# Nanobody mutations against a Povalibacter dehydratase

The target was a 3-hydroxymyristoyl/3-hydroxydecanoyl-(acyl carrier protein) dehydratase from Povalibacter, or possibly one domain of it.

Target sequence: MLRIPEIGRVQRTDTGVRLDFAVPASLEYFEGHFPGCALLPGVVQIGWAIEFARQHIPFDASFRSLAGVKFTRVIQPGASITLLLSFDRDRNELTFEYQVDGQPCSGGRALFEVIR

Starting nanobody sequence: QVQLQESGGGLVQAGGSLKLSCTASGLTSNNYTVGWFRQIARKKREFVASINVAFGVINYLDSVKGRFIISRDDAKNTLYLQMNSLKPEDTAVYYCAAWRFPGGFGYVEDVEYWGQGTQVTVSS

Here is the predicted structure of the unmutated complex.
């Protein structure tokens, strides 16, 4: 199981959080991919976005599905990431976006369902 | 229901300035990115500028960077585009747009709400 990275900087807003962290250079994150293909897998990016959202944004809902997911730039080991997370309580919807050097690399929405 | 209404277009000489406004109603979440696209005659709509409502993250089309300034008045729920040093190639219909992806460049296919557009014409 891939481990989540250590967060370097956290900036909060009323509805979301900005997280700055580095992608670990460990080959463990690339298991299940070809060893010569040094990129952060999309499934890892989604998993980190959801896990960090649960840690930093209070909401009580279970994950249901993904929508509008795009991967437009490769993220490499050791990259310095800004991750933007915002949760819409009326829609139970997490929006996430990964940036490197101020450029969007990936993003999407995770839809949740209220438990009850 | 969400409605976007542009204003401020018109005719201006090259080198001049215009300020576009877009009033939004019905956008009840700040989980949106709002921005401007333009359609130059016989071309597809192209992204011009955006601002993420939650974080204030701003992006520009490279060809307008340094000349155009996007801003937002939260109290009035109004988006602005200050267009300086206008060139004839900036002539287009400018559209206000909103979509739920945070930041970055917007894609036409992801836009959820469009305004009706306002014409900007830059003469030589």
């Amino acid at each position: 199981m891939l481990r989540i990275p250590e967060i370097g900087r956290v900036q909060r807003t009323d509805t979301g959080v900005r997280l700055d962290f580095a992608v670990p250079a460990s080959l463990e994150y690339f298991e299940g991919h070809f060893p010569g293909c040094a990129l952060l897998p999309g499934v890892v990016q989604i998993g980190w976005a959801i896990e960090f959202a649960r840690q930093h944004i209070p909401f009580d809902a279970s994950f249901r599905s993904l929508a509008g997911v795009k991967f437009t730039r490769v993220i490499q080991p050791g990259a310095s990431i800004t991750l933007l997370l915002s949760f819409d309580r009326d829609r139970n919807e997490l929006t996430f976006e990964y940036q490197v050097d101020g450029q969007p690399c990936s993003g999407g929405r995770a839809l949740f369902e209220v438990i009850r | 229901q969400v409605q976007l209404q542009e204003s401020g277009g018109g005719l201006v000489q090259a080198g001049g300035s215009l300020k576009l406004s877009c009033t939004a109603s019905g956008l009840t979440s700040n989980n949106y990115t709002v921005g401007w696209f333009r359609q130059i005659a016989r071309k597809k709509r192209e992204f011009v500028a955006s601002i993420n409502v939650a974080f204030g993250v701003i992006n520009y089309l490279d060809s307008v960077k340094g000349r155009f300034i996007i801003s937002r008045d939260d109290a009035k729920n109004t988006l602005y585009l200050q267009m300086n040093s206008l060139k004839p190639e900036d002539t287009a219909v400018y559209y206000c747009a909103a979509w739920r992806f945070p930041g970055g460049f917007g894609y036409v296919e992801d836009v959820e709400y469009w305004g009706q557009g306002t014409q900007v014409t830059v003469s030589s």

The site lay across several target strands and their neighboring loops. V17 and L84 offered a hydrophobic patch, D88, E93 and E97 supplied negative charge, and K70, R91 and R109 supplied positive charge. The starting nanobody met this surface with all three CDR loops. Residues are numbered sequentially along each chain, without an antibody numbering scheme.

Nothing was tested at the bench: all structures and effects on binding were computed. Each mutant was made from, and compared with, the best design so far, called the baseline. Mutations always refer to the binder.

## 1. S29Y/R100E/F101E

S29Y/R100E/F101E ranked worse than the starting design, and its placement on the target was uncertain. In the baseline, binder S29 hydrogen-bonded to target D88, R100 formed a salt bridge with target E93, and F101 lay against target G68, K70 and G108. Glutamate at 100 could have repelled E93, while glutamate at 101 removed an aromatic surface. Any of the three mutations may have been responsible.

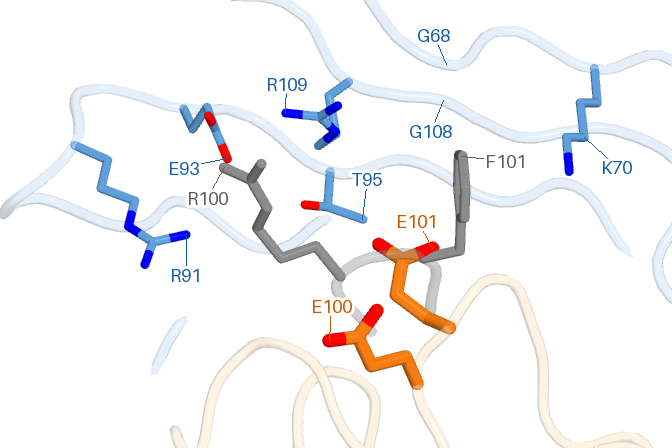
F101E and R100E near target K70, R91, E93 and R109, with old side chains gray, new ones orange and target residues blue. These views use one predicted model apiece and draw its polar contacts as dashes; the text follows the consensus of the predictions, so the two can differ.

## 2. F55D/V57T/E112D

F55D/V57T/E112D was predicted to diminish binding and gave no dependable pose. Binder F55, in CDR2, had covered target T13, G16, V17, L84 and L85. Binder V57 only grazed target L84 and Q99, as E112 did target R91. Putting a charged aspartate on a largely nonpolar patch was the likeliest cost, though it was not tested separately.

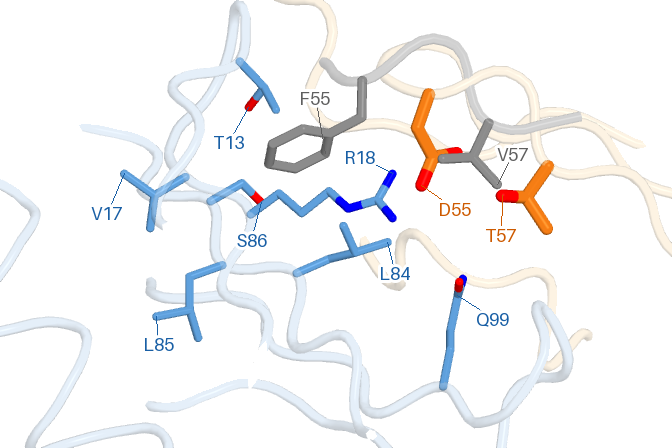
F55D and V57T beside target T13, V17, L84 and Q99.

## 3. N31E/F55L/P102F

The mutant N31E/F55L/P102F ranked worse and could not be positioned reliably. Binder N31 had hydrogen-bonded to target S86 and T95 while resting against D88, so glutamate risked bringing like charges together. Leucine removed the flat ring at 55. Phenylalanine replaced a compact proline that had fitted against target T95 and E97. Their individual effects remained unresolved.

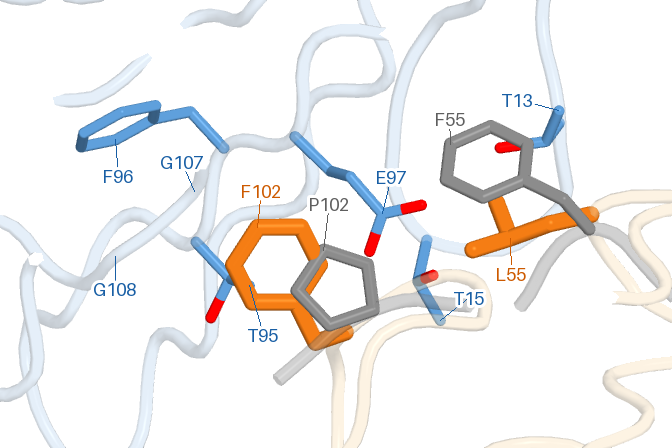
P102F and F55L with target T13, T15, T95 and E97.

## 4. F101K/P102N/Y113M

Predicted binding fell with F101K/P102N/Y113M, and the model settled on no clear arrangement. Lysine put a positive charge where binder F101 had lain against target K70. Asparagine gave up the backbone rigidity of P102, which may have held CDR3 against target T95 and E97. Binder Y113 had only brushed target R91, making its replacement a less obvious cause.

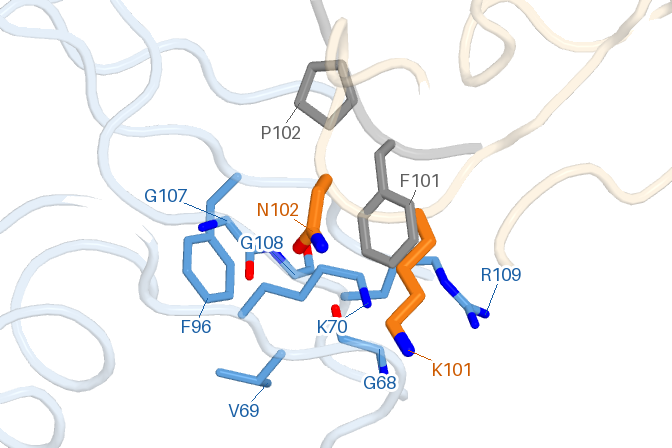
P102N and F101K, laid onto the earlier pose, near target G68, K70, G107 and G108.

## 5. F55T/R100Y/P102R

F55T/R100Y/P102R ranked below the baseline, with its binding geometry unresolved. Threonine offered much less surface than binder F55 for covering target V17 and L84. Tyrosine could not reproduce the salt bridge from R100 to target E93, and arginine put a long, charged chain in the space P102 had occupied. Each was a plausible liability.

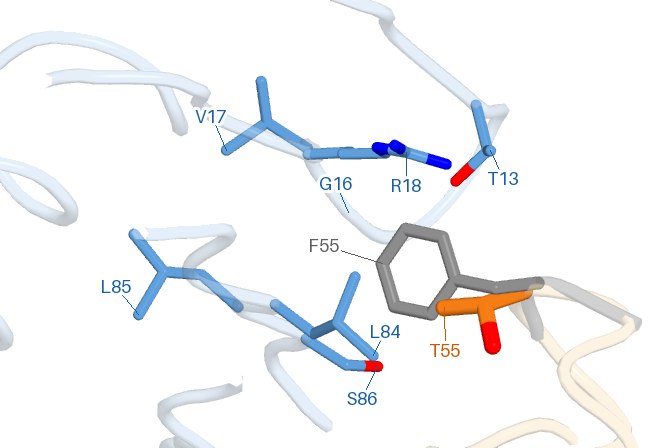
F55T, laid onto the earlier pose, beside target G16, V17, L84 and L85.

## 6. F55L/P102F/F105Y

With F55L/P102F/F105Y, the design ranked worse and lacked a trustworthy pose. Binder F105 had made only glancing contact with target P104, and tyrosine merely added a hydroxyl. The other two mutations were shared with mutant 3, which cast suspicion on that pair without distinguishing between them.

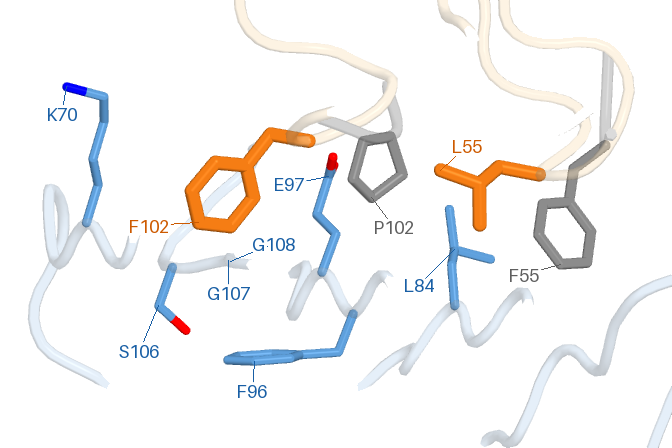
F55L and P102F, laid onto the earlier pose, with target L84, F96, E97 and G107.

## 7. N31D

N31D alone was predicted to diminish binding, leaving the nanobody without a well-defined position. Aspartate is about the size of asparagine, but its charged side chain cannot donate a hydrogen bond. The swap may have disturbed the bonds from binder N31 to target S86 and T95, and it placed negative charge beside target D88. Matching the size was evidently not enough.

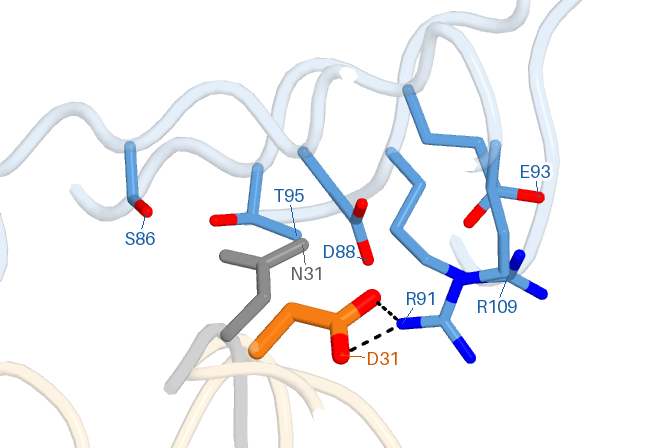
N31D among target S86, D88, E93 and T95.

## 8. Y32D/F55L/V57H

Y32D/F55L/V57H ranked worse, and no reliable complex emerged. Binder Y32 had both leaned on target R91 and hydrogen-bonded to it. Aspartate might in principle pair with arginine, but it has neither the reach nor the ring of tyrosine. F55L and V57H also altered CDR2 near target L84, so the loss could not be assigned to position 32.

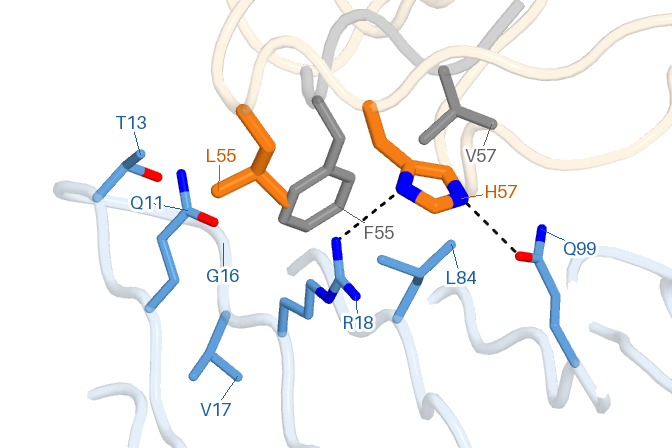
F55L and V57H near target T13, V17, L84 and Q99.

## 9. F55L

On its own, F55L ranked worse and left the pose in doubt. Leucine is hydrophobic, but smaller and branched, and probably could not match the coverage that the ring gave from target T13 and G16 across to V17, L84 and L85. This mutation might have sufficed to explain mutants 3, 6 and 8, so those said little about its companions.

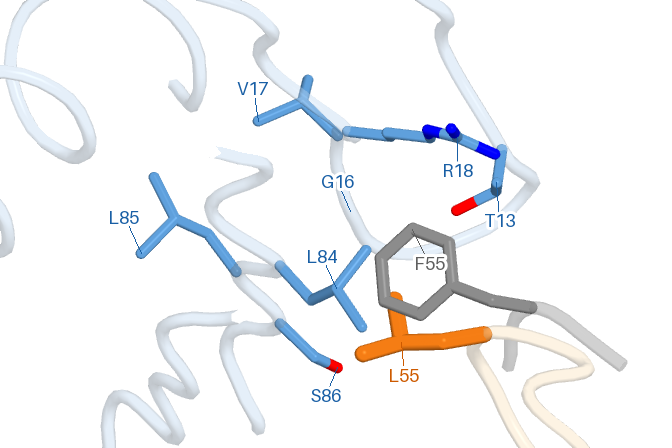
F55L against target T13, G16, V17, L84 and L85.

## 10. A54M/V57I/F101W

A54M/V57I/F101W was predicted to boost binding and became the baseline. Binder A54 had scarcely reached the target, whereas M54 rested on target T13 and S86. I57 turned a marginal contact with target L84 into steady packing. W101 kept the contact with target K70 and lay on G107 in place of G68 and G108.

Elsewhere, binder P102 gained target L84, F55 traded L85 for S86, and N31 lost its hydrogen bonds to S86 and T95. Larger hydrophobic side chains seemed to fill spare room, but the credit belonged to the set.

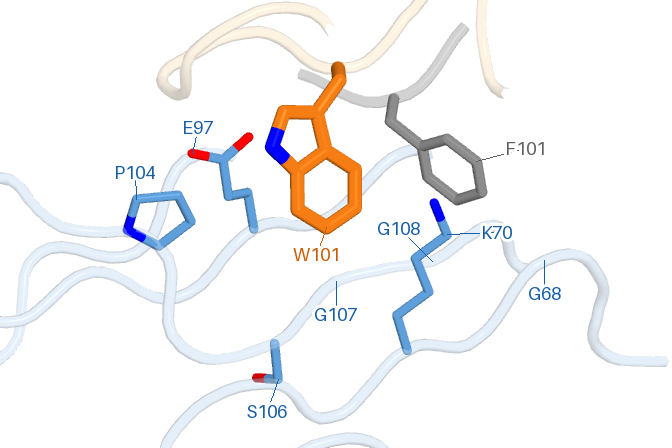
F101W beside target G68, K70, G107 and G108.

## 11. N31L/W101F/E112D

N31L/W101F/E112D ranked far worse than the new baseline and had no credible pose. Binder N31 was by then only loosely in contact, though leucine still put a nonpolar group near target S86 and D88. W101F shrank the ring lying on target K70 and G107. Binder E112 had acquired a salt bridge with target R91, which the shorter aspartate may have been unable to reach.

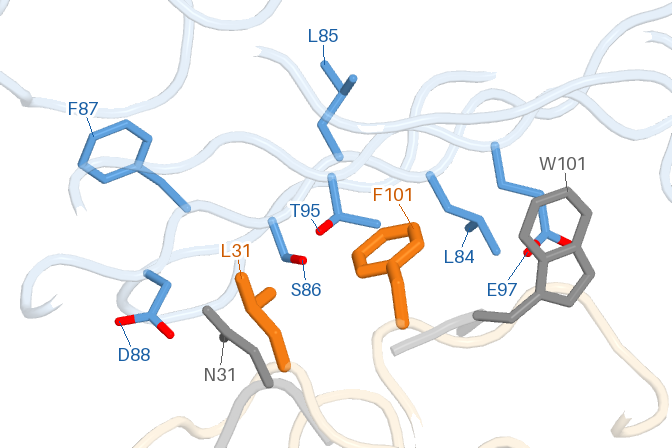
W101F and N31L, laid onto the earlier pose, with target S86, D88, T95 and E97.

## 12. N52A

N52A ranked worse, and the model could not place it with confidence. Binder N52 had no persistent contact with the target, so the contacts did not explain the result. An indirect effect on the shape of CDR2 was possible.

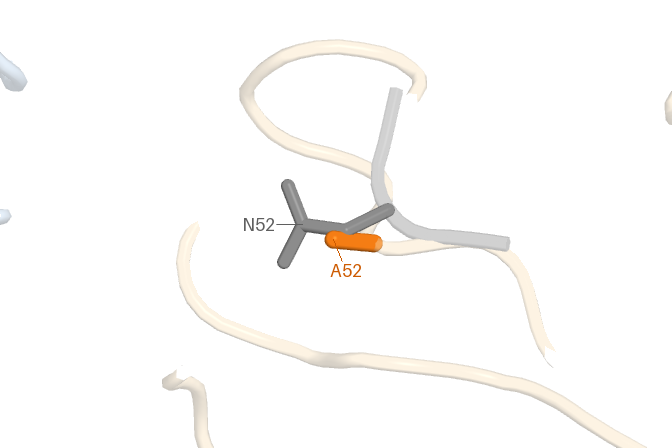
N52A, laid onto the earlier pose, with no target residue close enough to be drawn.

## 13. F105T

F105T was predicted to boost binding greatly and was carried forward. In the baseline, binder F105 had no lasting target contact. The smaller threonine hydrogen-bonded to target E97 and nestled against P104, suggesting that a short polar side chain suited this spot better than a bulky ring.

The rest of the interface adjusted as well. Binder N31 gained a hydrogen bond to target D88, M54 reached T15 and Y107 lay against K70, while F55 lost contact with S86.

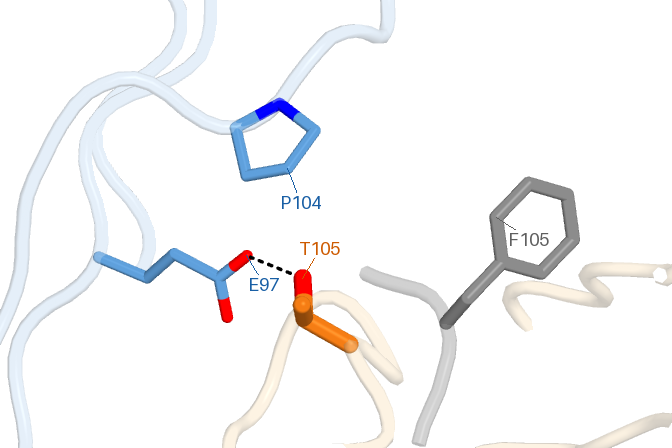
F105T beside target E97 and P104.

## 14. F55I/G103V/Y107W

The combination F55I/G103V/Y107W ranked far worse, with no firm placement. Isoleucine removed the binder ring covering target G16, V17 and L84. Valine added bulk at G103, whose backbone hydrogen-bonded to target E97, and tryptophan enlarged the residue resting on target K70. The first change echoed the earlier losses at 55, but the others could also have contributed.

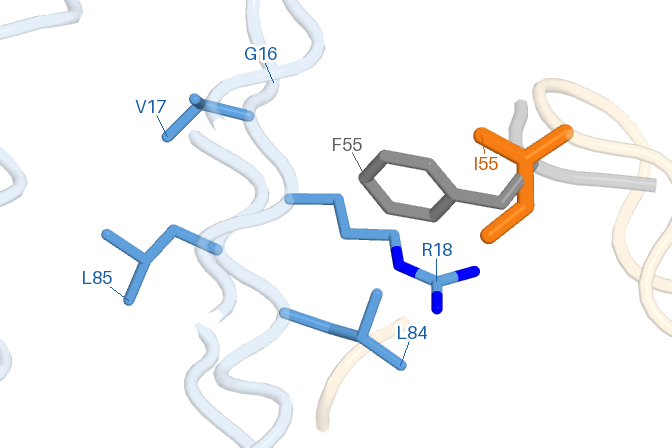
F55I, laid onto the earlier pose, near target G16, V17, R18 and L84.

## 15. N52A

N52A, now made on the baseline containing T105, ranked better and was kept. Neither asparagine nor alanine made steady contact with the target, and the only change noted was that binder N31 stopped packing against target D88. The contacts did not account for the gain. Since the same mutation had ranked worse in mutant 12, its predicted effect appeared to depend on the surrounding sequence.

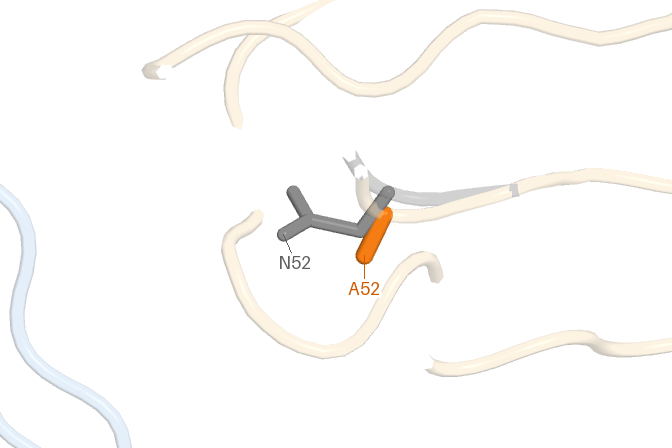
N52A, with no target residue near enough to appear.

## 16. G103D

Predicted binding dropped sharply with G103D, and the pose became uncertain. Binder G103 had used its backbone to hydrogen-bond to target E97. Glycine permits close approach and backbone angles that other residues disfavor, so adding a side chain may have disrupted this geometry. Repulsion between aspartate and E97 could have compounded the problem.

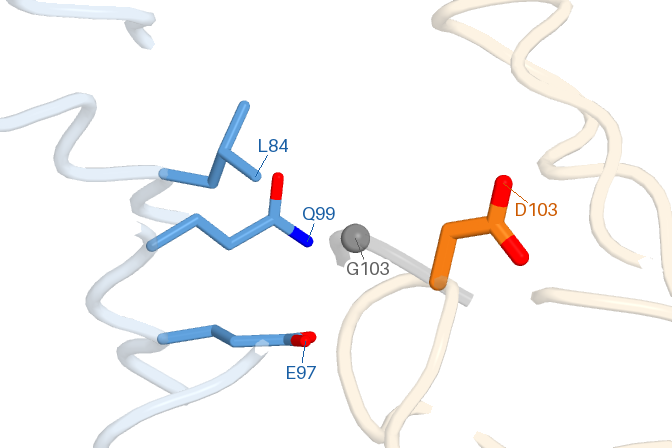
G103D, laid onto the earlier pose, near target L84, E97 and Q99.

## 17. R100Y/W101F/G103N

R100Y/W101F/G103N ranked far below the baseline and yielded no convincing pose. Binder R100 had formed salt bridges with target D88 and E93, despite the nearby positive charges of R91 and R109, and tyrosine could not replace them. Phenylalanine offered less area than W101, which spanned target K70, E97, G107 and G108. G103N fitted the idea that even a neutral side chain was unwelcome at 103, without proving it.

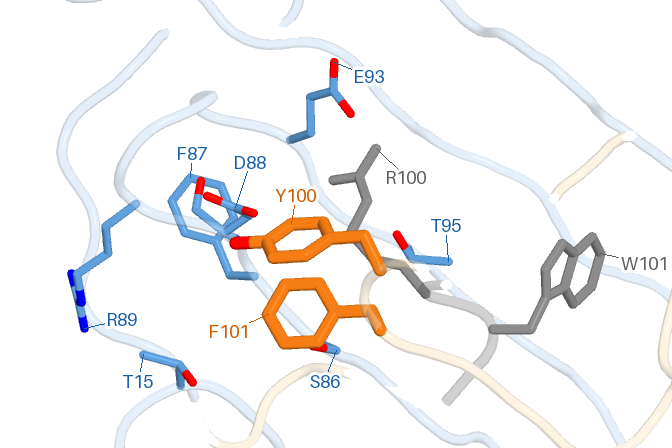
W101F and R100Y, laid onto the earlier pose, with target S86, D88, E93 and T95.

## 18. G104K

G104K ranked far worse, and the nanobody adopted a different pose. Binder G104 had just skimmed target E97, so a lysine might have been expected to form a salt bridge there. Instead, K104 lay against target S65. The original arrangement may have needed the small size or flexibility of glycine at this position.

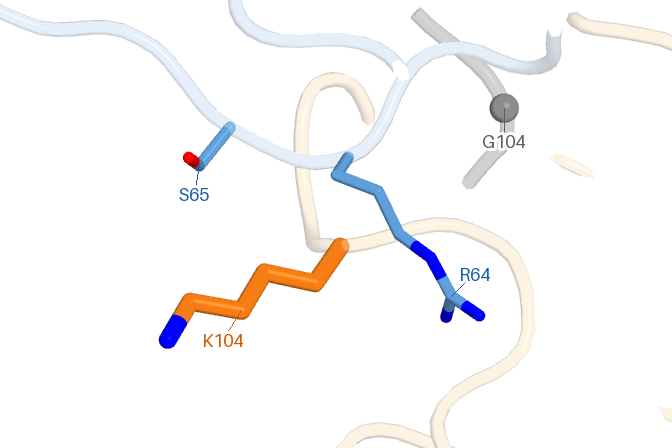
G104K near target R64 and S65, with the old binder laid onto the new pose.

## The best design

Mutant 15 was the best overall, carrying N52A/A54M/V57I/F101W/F105T. It ranked far better than the starting nanobody, and its interface was predicted with confidence.

Final sequence: QVQLQESGGGLVQAGGSLKLSCTASGLTSNNYTVGWFRQIARKKREFVASIAVMFGIINYLDSVKGRFIISRDDAKNTLYLQMNSLKPEDTAVYYCAAWRWPGGTGYVEDVEYWGQGTQVTVSS

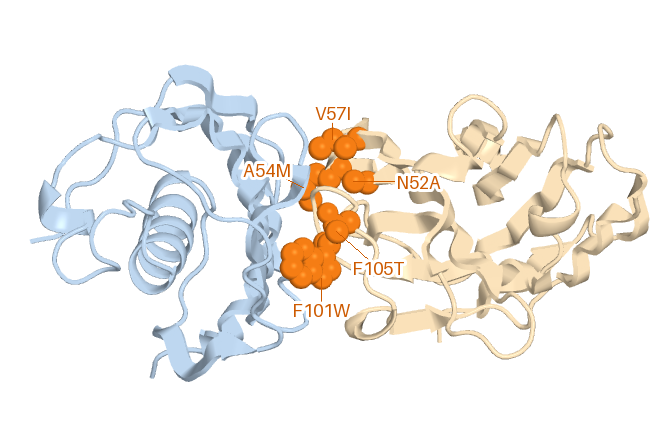
The final complex, with the target pale blue, the binder pale orange and side chains that differ from the start as orange spheres.

## What this target wants from a binder

In CDR2, the predictions favored broad hydrophobic coverage. Binder F55 lay on target G16, V17, R18 and L84, flanked by M54 on T13, G16 and S86 and by I57 on L84. Every mutant that replaced F55 ranked worse, although only leucine was tested alone. Alanine at 52 was favored only once T105 was present.

In CDR3, they favored a large aromatic followed by compact residues. Binder W101 covered target K70, E97, G107 and G108, while P102 fitted against L84, S86, T95 and E97. Glycines were preferred at 103 and 104, and a small hydroxyl-bearing side chain at 105, with G103 and T105 both bonding to target E97. F105T gave the largest predicted gain, whereas M54, I57 and W101 were supported only as a group.

Around this core, the favored design matched the target's charges. Binder R100 paired with target D88 and E93, E109 and D110 with K70, and E112 with R91. Binder N31 hydrogen-bonded to target D88 and Y32 to R91, and Y107 rested on K70. Most of these positions were never varied alone, so their individual importance remained uncertain.

The predictions argued most directly against losing the ring at 55, placing an acid at 31 or 103 beside the target's own acids, and putting a long charged side chain at 104.